# Minibinder against the TNase-like domain-containing protein of *Mycoplasmopsis pullorum*

Target sequence: MTKKSFFTKLKWLALFATPLALTTLSSACVQKQEQKTKNEEPKQAIYYLRYVFDGDTIAVSPNSPTEKDFIKVRFFGIDTPETKKENKVEALAKYEDHYAQLATLGLKRMLRGSEKVTLEEFGKDKYGRTLAIVYNSKGENLNYEMVKQGLARAYYISTNPKSLFYTNTPTKVKIYNDLMQLQAEAKEKQINIWTKQNIKDVFHAFTELAE

Starting minibinder, the first baseline: MKKYKAPDLYVDRVGDKYKVVVFLYNDDDDNKLVEFTVPASQKKGKIKVKDDDGKEILELKYTVEPYGPGLIKFTVTYIDDDGKKSKDSSYLDL

Predicted complex (target, then binder):
Amino acid sequence: MTKKSFFTKLKWLALFATPLALTTLSSACVQKQEQKTKNEEPKQAIYYLRYVFDGDTIAVSPNSPTEKDFIKVRFFGIDTPETKKENKVEALAKYEDHYAQLATLGLKRMLRGSEKVTLEEFGKDKYGRTLAIVYNSKGENLNYEMVKQGLARAYYISTNPKSLFYTNTPTKVKIYNDLMQLQAEAKEKQINIWTKQNIKDVFHAFTELAE
Amino acid sequence: MKKYKAPDLYVDRVGDKYKVVVFLYNDDDDNKLVEFTVPASQKKGKIKVKDDDGKEILELKYTVEPYGPGLIKFTVTYIDDDGKKSKDSSYLDL
């Protein structure tokens, strides 16, 4: 007897019809807010928010807010500066720790009041972290907000075929173009990391696209 | 005795207290998660961590310092058996 149920009956596609907000998450452990008007299975899943490690890494859990294990999530297509560590051999850039702290604070503010987050998942990195676009309970795309606010750079995604981070899929190409536009706007407004004339004063490890 | 690497700090203010979570990593991915709550009125302190048998296995220190208007900087320090310090910090709204 085959267990093939359910999912296939939803017929909803999570297109880019962004919800205004997830207003009715009444039971944290049970409810999935479905944002659908189409006939395809959603590629997104809802998780309990557990911890914010830094401006581009969080912990989530699928079944309860208190279960033992959690999943590390790496924000897809963005990069935040690194915090100062006492046992780190390599010196950080002049402003790196400061902007790393602001990025973490900014992400916490964007997640304030969100018991759950929605992930649009793009697989795992070599460290086993889930690569995702992260939406808060209001439906805001936080990868985009981090770049829009000048708290993160667009990084680890490219439409250059010679890049280690090359993509040509329509979904990821759109994400790339959106991130590059948001970054250009943040640069023009000279906000946060873009108040510095030289980005190398914020990121000590600057990896060009040849990686 | 296990040696842990630099801590990863998560902290939030809840009412008149700080709720603090500290991740301590080791080389075998046998990590330690430490949770504690302290009064926000106390700007420093020590947290003794015990195993299941009640034996003290490590100690953490914390400080809370002003950081510009409307912010504080919360710092946790881990000191290993050799006296080597490692830290992590996080900004919070007041």
């Amino acid at each position: 007897m085959t267990k093939k149920s359910f999912f296939t009956k939803l017929k909803w596609l999570a297109l880019f019809a962004t919800p205004l907000a997830l207003t009715t998450l009444s039971s944290a452990c049970v409810q999935k807010q479905e944002q659908k008007t189409k006939n395809e299975e959603p590629k997104q899943a809802i998780y309990y928010l557990r911890y914010v490690f830094d401006g581009d890494t969080i912990a989530v859990s699928p079944n309860s807010p208190t279960e033992k294990d959690f999943i590390k999530v790496r924000f897809f297509g963005i990069d935040t500066p690194e915090t100062k560590k006492e046992n780190k051999v390599e010196a950080l850039a002049k402003y790196e720790d400061h902007y790393a702290q602001l990025a973490t604070l900014g992400l916490k503010r964007m997640l304030r009041g969100s018991e759950k987050v929605t992930l649009e998942e793009f697989g795992k990195d070599k460290y086993g972290r889930t690569l995702a676009i992260v939406y808060n309970s209001k439906g805001e795309n936080l990868n985009y907000e981090m770049v829009k606010q000048g708290l993160a750079r667009a990084y680890y995604i490219s439409t250059n075929p010679k890049s280690l981070f090359y993509t040509n899929t329509p979904t990821k190409v759109k994400i790339y173009n959106d991130l590059m536009q948001l970054q250009a706007e943040a640069k023009e407004k000279q906000i946060n990391i873009w108040t510095k004339q030289n980005i190398k004063d914020v990121f000590h490890a600057f990896t060009e696209l040849a990686e | 005795m296990k040696k842990y690497k630099a801590p990863d700090l998560y902290v939030d203010r809840v009412g008149d207290k700080y709720k603090v979570v500290v991740f301590l990593y080791n080389d075998d991915d046998d990590n330690k998660l430490v949770e504690f709550t302290v009064p926000a009125s106390q700007k420093k302190g020590k947290i003794k961590v015990k195993d299941d048998d009640g034996k003290e296995i490590l100690e953490l220190k914390y400080t809370v310092e002003p950081y510009g208007p409307g912010l504080i900087k919360f710092t946790v320090t881990y000191i290993d058996d050799d006296g080597k310090k490692s830290k992590d910090s996080s900004y919070l709204d007041l």

Everything said here about structure and binding came out of computation; none of it was measured in a laboratory.

## Strands 7 and 2: Ser89 and Val21

Trial 1 made the mutation Ser89Ala, which was predicted to be strongly deleterious, so the baseline stayed as it was. Ser89, in the binder's strand 7, had made a hydrogen bond through its backbone to the target's Gln101. With alanine, the prediction no longer gave a trustworthy placement of the binder. Alanine keeps the backbone and loses only a small hydroxyl, so the listed contact does not explain the size of the drop.

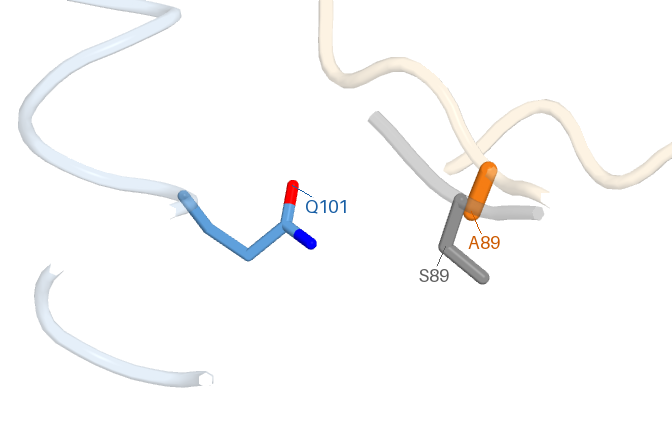
Ser89Ala in close-up, with the old side chain in gray, the new one in orange and the target's Gln101 in blue. These views use one predicted model apiece and draw its polar contacts as dashes; the text goes by what most predictions agree on, which may be fewer bonds.

Trial 2 tested Val21Ile in strand 2. It scored below the baseline and was not kept. Val21 lay against the target's Tyr51, and Ile21 still did, but the binder shifted and its neighbor Phe23 lost contact with the target's Phe70. Isoleucine is slightly larger than valine, and the extra bulk may have been enough to disturb the fit.

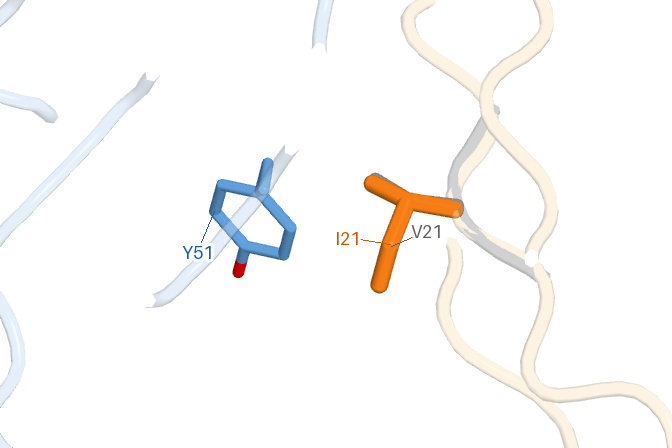
Val21Ile beside the target's Tyr51, with the old binder laid onto the new pose.

## The end of strand 7: Leu92 and Asp93

In trial 3, Leu92Tyr was predicted to impair binding severely, and it was dropped. Leu92 had been only loosely in touch with the target's Leu105 and Lys108. With tyrosine there, no dependable pose was found. A larger, aromatic side chain may not have been accommodated, though such slight original contacts leave the cause uncertain.

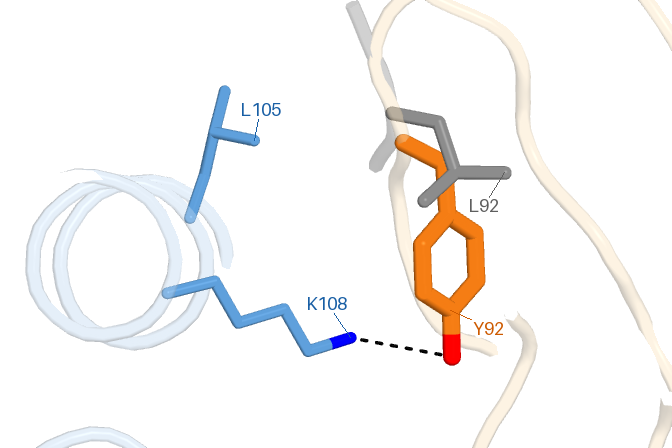
Leu92Tyr in close-up, with the target's Leu105 and Lys108.

Trial 4 put a different ring at the same position, Leu92His, and this was predicted to be neutral. The baseline was left unchanged. His92 touched Leu105 and Lys108 of the target as lightly as leucine had, while the binder's Tyr91 gained backbone hydrogen bonds to Gln101 and Lys108. Those gains brought no clear predicted benefit. Since histidine was tolerated and tyrosine was not, an aromatic ring alone cannot be the problem here; tyrosine's greater size may matter.

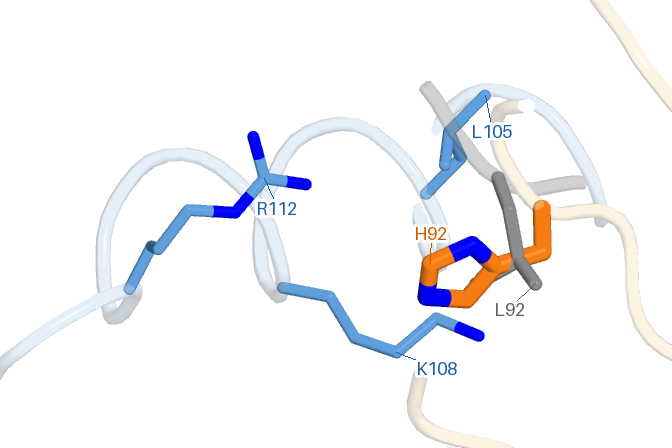
Leu92His in close-up, with the target's Leu105, Lys108 and Arg112.

Trial 5 changed the next residue, Asp93Pro, and scored far below the baseline, which therefore stood. Asp93 had formed salt bridges with two target arginines, Arg109 and Arg112. Proline has no charge to offer them, and the variant had no reliable predicted pose. Proline also constrains the backbone, so this trial could not separate loss of charge from a disturbed strand.

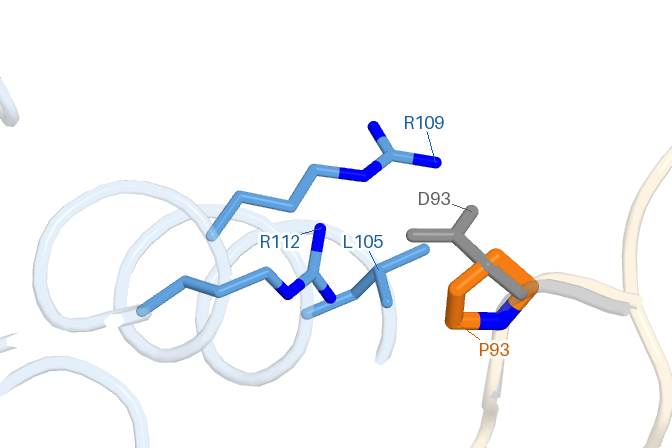
Asp93Pro near the target's Leu105, Arg109 and Arg112, with the variant laid onto the earlier design's pose.

## Two tyrosines: Tyr10 and Tyr91

Trial 6, Tyr10Phe in strand 1, was predicted to impair binding and was set aside. Tyr10 had rested on the target's Tyr51 and Val52; Phe10 moved to Phe53 as the whole pose shifted. Two contacts appeared elsewhere, from the binder's Ala6 to the target's Asn87 and from the backbone of Tyr91 to Gln101, but they did not make up the difference. The mutation removes only a hydroxyl, so that polar group probably helped hold the original arrangement, although no hydrogen bond from it was listed.

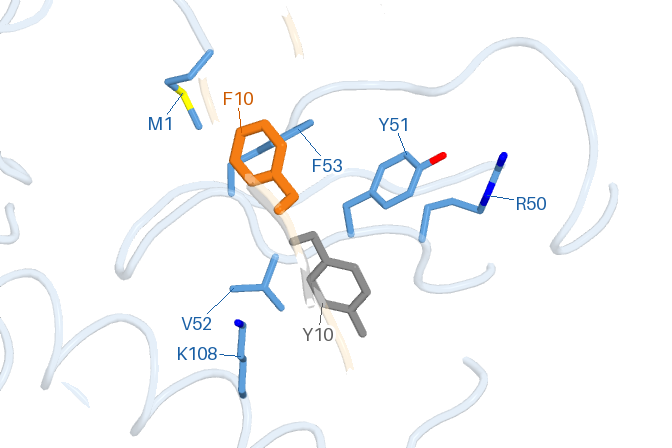
Tyr10Phe in close-up, with target residues including Tyr51, Val52 and Phe53.

Trial 7 replaced the other tyrosine, Tyr91Leu in strand 7. It was predicted to improve binding and became the new baseline. Tyr91 had lain against the target's Gln101. Leu91 kept that contact, added one with Leu105 and made a backbone hydrogen bond to Lys108. A plausible reason is that a compact, greasy side chain suits the greasy surface of Leu105.

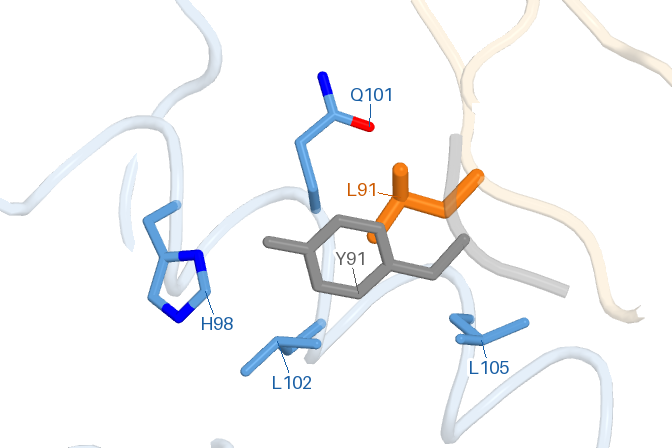
Tyr91Leu in close-up, with the target's His98, Gln101, Leu102 and Leu105.

## Facing Leu105: Leu71 and Leu91

Trial 8 introduced Leu71Gly in strand 6, and the result was predicted to be strongly deleterious. The baseline with Leu91 was retained. Leu71 had packed against the target's Leu105, whereas the glycine variant had no confidently predicted pose. Glycine has no side chain with which to fill that space, which probably left a gap in an apolar contact.

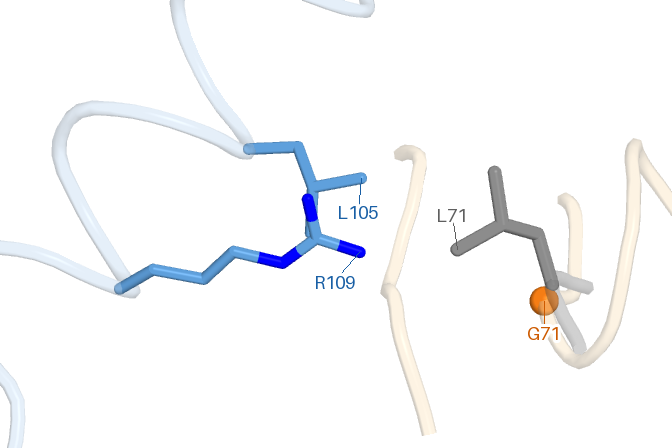
Leu71Gly near the target's Leu105 and Arg109, with the variant laid onto the earlier design's pose.

Trial 9 returned to position 91 with Leu91Gln. Binding was predicted to be greatly impaired, and leucine stayed. The contacts of Leu91 with Gln101, Leu105 and Lys108 could not be compared with new ones, because the glutamine variant gave no dependable pose. Placing a polar amide where leucine had met Leu105 is a likely cost.

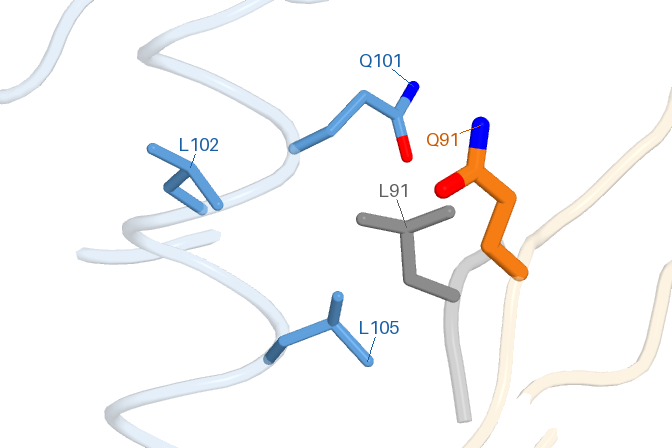
Leu91Gln in close-up, with the target's Gln101, Leu102 and Leu105.

## Position 90, beside Lys108

Trial 10, Ser90Gln, scored above the baseline and replaced it. Ser90 had made one hydrogen bond, to the target's Lys108. Gln90 kept that bond, added side-chain hydrogen bonds to the backbone of Val52 and Phe53, and packed on Thr104. Elsewhere, the binder's Asp8 gained a salt bridge with Lys72 and a contact with Phe53, and its Tyr25 gained a hydrogen bond to Lys72; Lys87 lost its contact with Glu86. The longer, polar side chain probably helped by reaching partners that serine could not.

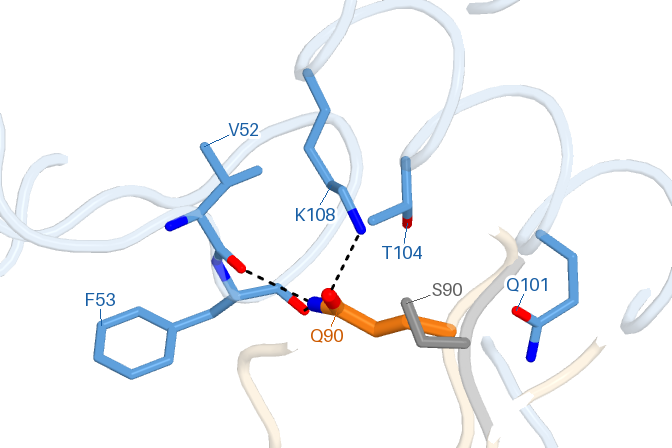
Ser90Gln in close-up, with the target's Val52, Phe53, Gln101, Thr104 and Lys108.

## Leu71 and Leu91 again

In trial 11, Leu71Trp was predicted to be strongly deleterious, leaving the baseline with Leu91 and Gln90 in place. Rather than packing on the target's Leu105, Trp71 only grazed His98, and the pose shifted. The binder also lost Tyr25's hydrogen bond to Lys72, Lys73's contact with Gln101 and the backbone pairing of its Lys87 with the target's Lys85. Tryptophan is apolar enough for the site but was probably too bulky for it.

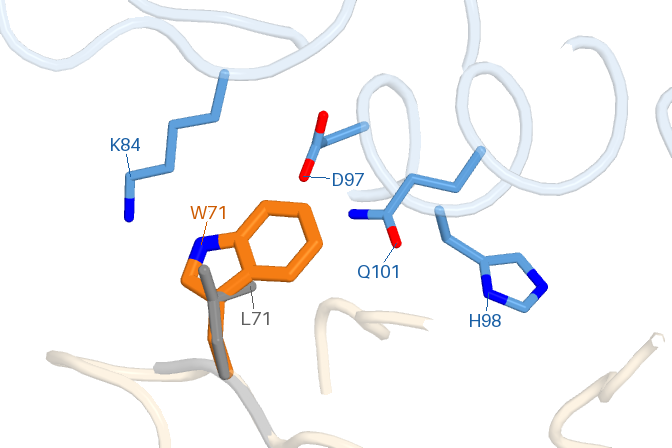
Leu71Trp near the target's Lys84, Asp97, His98 and Gln101, with the old binder laid onto the new pose.

Trial 12 tried Leu91Asn, which scored far below the baseline and was rejected. Asn91 kept only faint contact with the target's Gln101, Leu105 and Lys108, and the backbone hydrogen bond to Lys108 was gone. Nearby, the binder's Tyr67 lost its contacts with His98, and Lys73 its contact with Gln101. Asparagine is shorter than leucine and polar, a poor substitute for apolar packing.

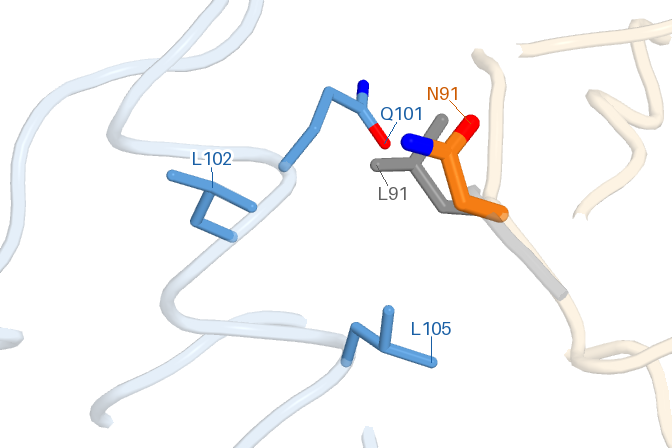
Leu91Asn in close-up, with the target's Gln101, Leu102 and Leu105.

## Charge and shape in strand 7: Asp93 and Leu91

Trial 13, Asp93Asn, was predicted to impair binding, so aspartate remained. Asn93 lost the salt bridges to the target's Arg109 and Arg112 and sat only lightly near Leu105. The binder's Phe23 also lost its contacts with Tyr51 and Phe53, while Tyr10 gained one with Lys108, and Leu91's backbone hydrogen bond moved from Lys108 to Gln101. Asparagine is close to aspartate in size but uncharged, which points to the negative charge as the useful feature.

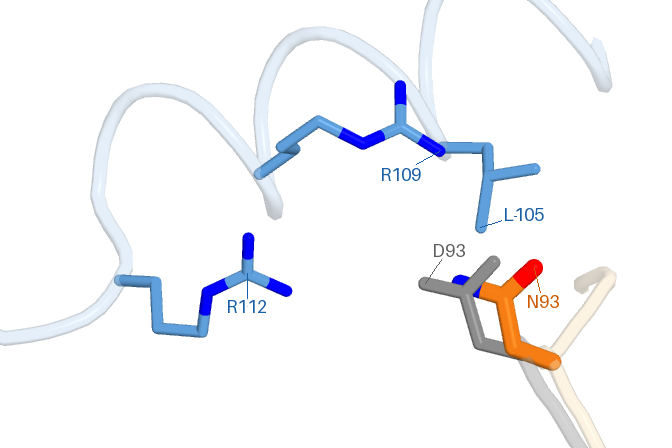
Asp93Asn in close-up, with the target's Leu105, Arg109 and Arg112.

Trial 14, Leu91Met, also scored below the baseline and was not adopted. Met91 kept its contact with Gln101 and its backbone hydrogen bond to Lys108, but packed on Leu102 instead of Leu105. Methionine is apolar too, so greasiness alone was not sufficient; leucine's shape seems to have suited the site better.

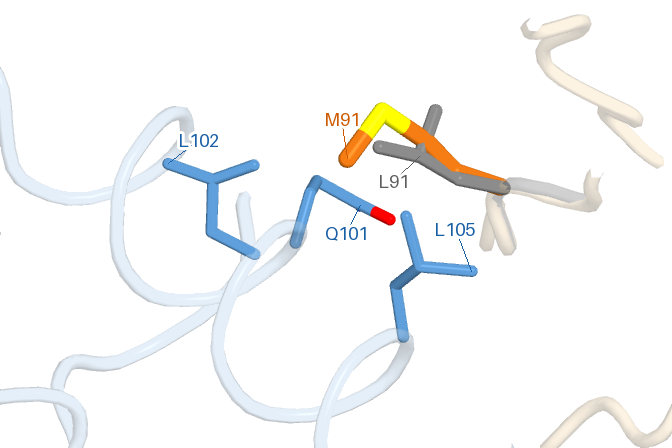
Leu91Met near the target's Gln101, Leu102 and Leu105, with the old binder laid onto the new pose.

## Toward the edges: Leu9 and Lys85

In trial 15, the strand 1 mutation Leu9Tyr was predicted to be highly deleterious, and the baseline held. Leu9 had made only slight contact with the target's Val52 and Phe53, and Tyr9 made no lasting contact at all. The pose shifted, costing Asp8's salt bridge with the target's Lys85, Tyr25's hydrogen bond to Lys72 and Tyr67's to His98. The larger side chain may have displaced its surroundings.

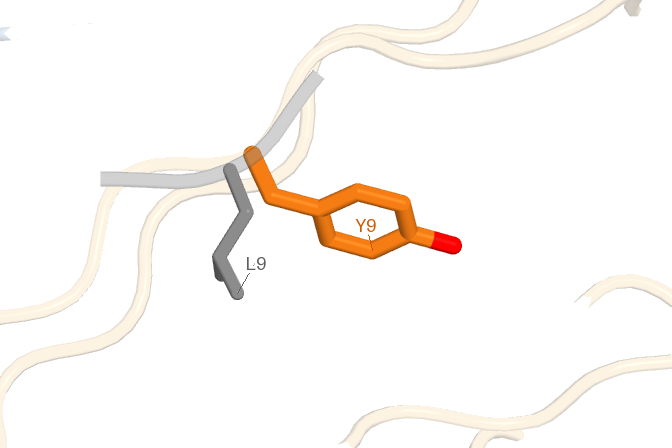
Leu9Tyr in close-up, with no target residue near enough to be drawn.

Trial 16 reversed a charge on the binder with Lys85Glu, predicted to be neutral and not carried forward. The binder's Lys85 had packed on the target's Asn87; Glu85 lay only loosely near Lys85, Glu86 and Asn87 of the target. With a positive and a negative target residue both close by, the effects of the new charge may have roughly cancelled.

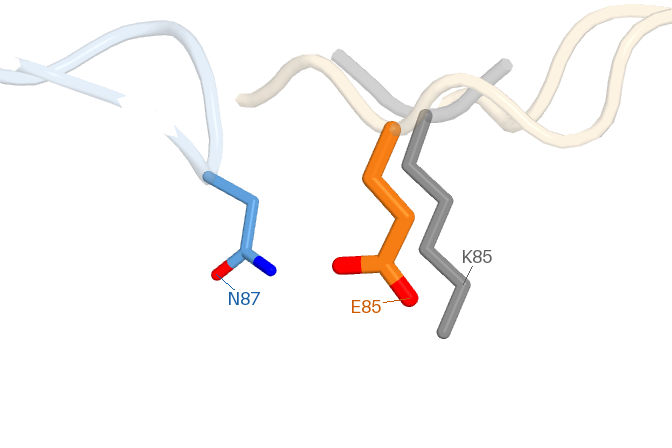
Lys85Glu in close-up, with the target's Asn87.

## The best design

The best design overall was the starting minibinder with Tyr91Leu and Ser90Gln. It was predicted to bind far better than the start, with a confidently modelled interface.

Best minibinder: MKKYKAPDLYVDRVGDKYKVVVFLYNDDDDNKLVEFTVPASQKKGKIKVKDDDGKEILELKYTVEPYGPGLIKFTVTYIDDDGKKSKDSQLLDL

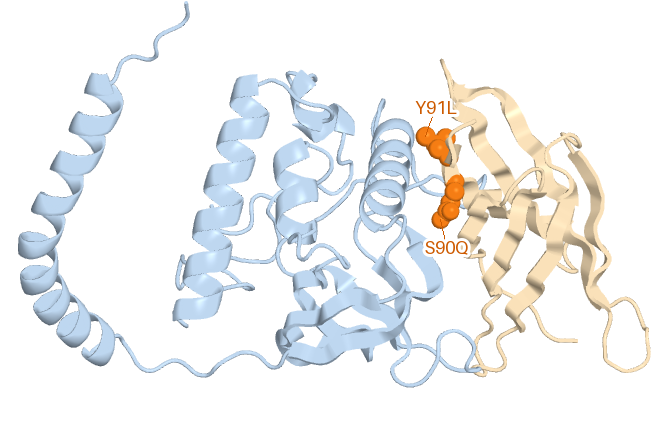
The whole final complex, with the target in pale blue, the binder in pale orange and the side chains that differ from the start as orange spheres.

## What this target wants from a binder

The predictions favor a compact apolar patch facing the target's Leu105. Leucine was the best residue tried at binder position 91: glutamine and asparagine were much worse, and even methionine and the original tyrosine fell short. Position 71 also favored leucine over both glycine and tryptophan, so neither an empty space nor excess bulk is advisable there.

Next to that patch, position 90 favored a longer polar side chain. Glutamine could reach the backbone of Val52 and Phe53 while keeping its bond to Lys108. Position 93 favored a negative charge facing Arg109 and Arg112, and proline is best avoided there.

Around Tyr51, tyrosine at position 10 and valine at position 21 did better than their close relatives, so small changes deserve caution. Leu9 and Leu92 touched the target only lightly, yet tyrosine was costly at both; histidine was tolerated at 92. Ser89 is best kept, though its contacts do not say why. Position 85 appears freer, since lysine and glutamate scored alike. The modelled contacts of Asp8, Phe23, Tyr25, Tyr67, Lys73 and Asp88 look useful, but no mutation tested those residues directly.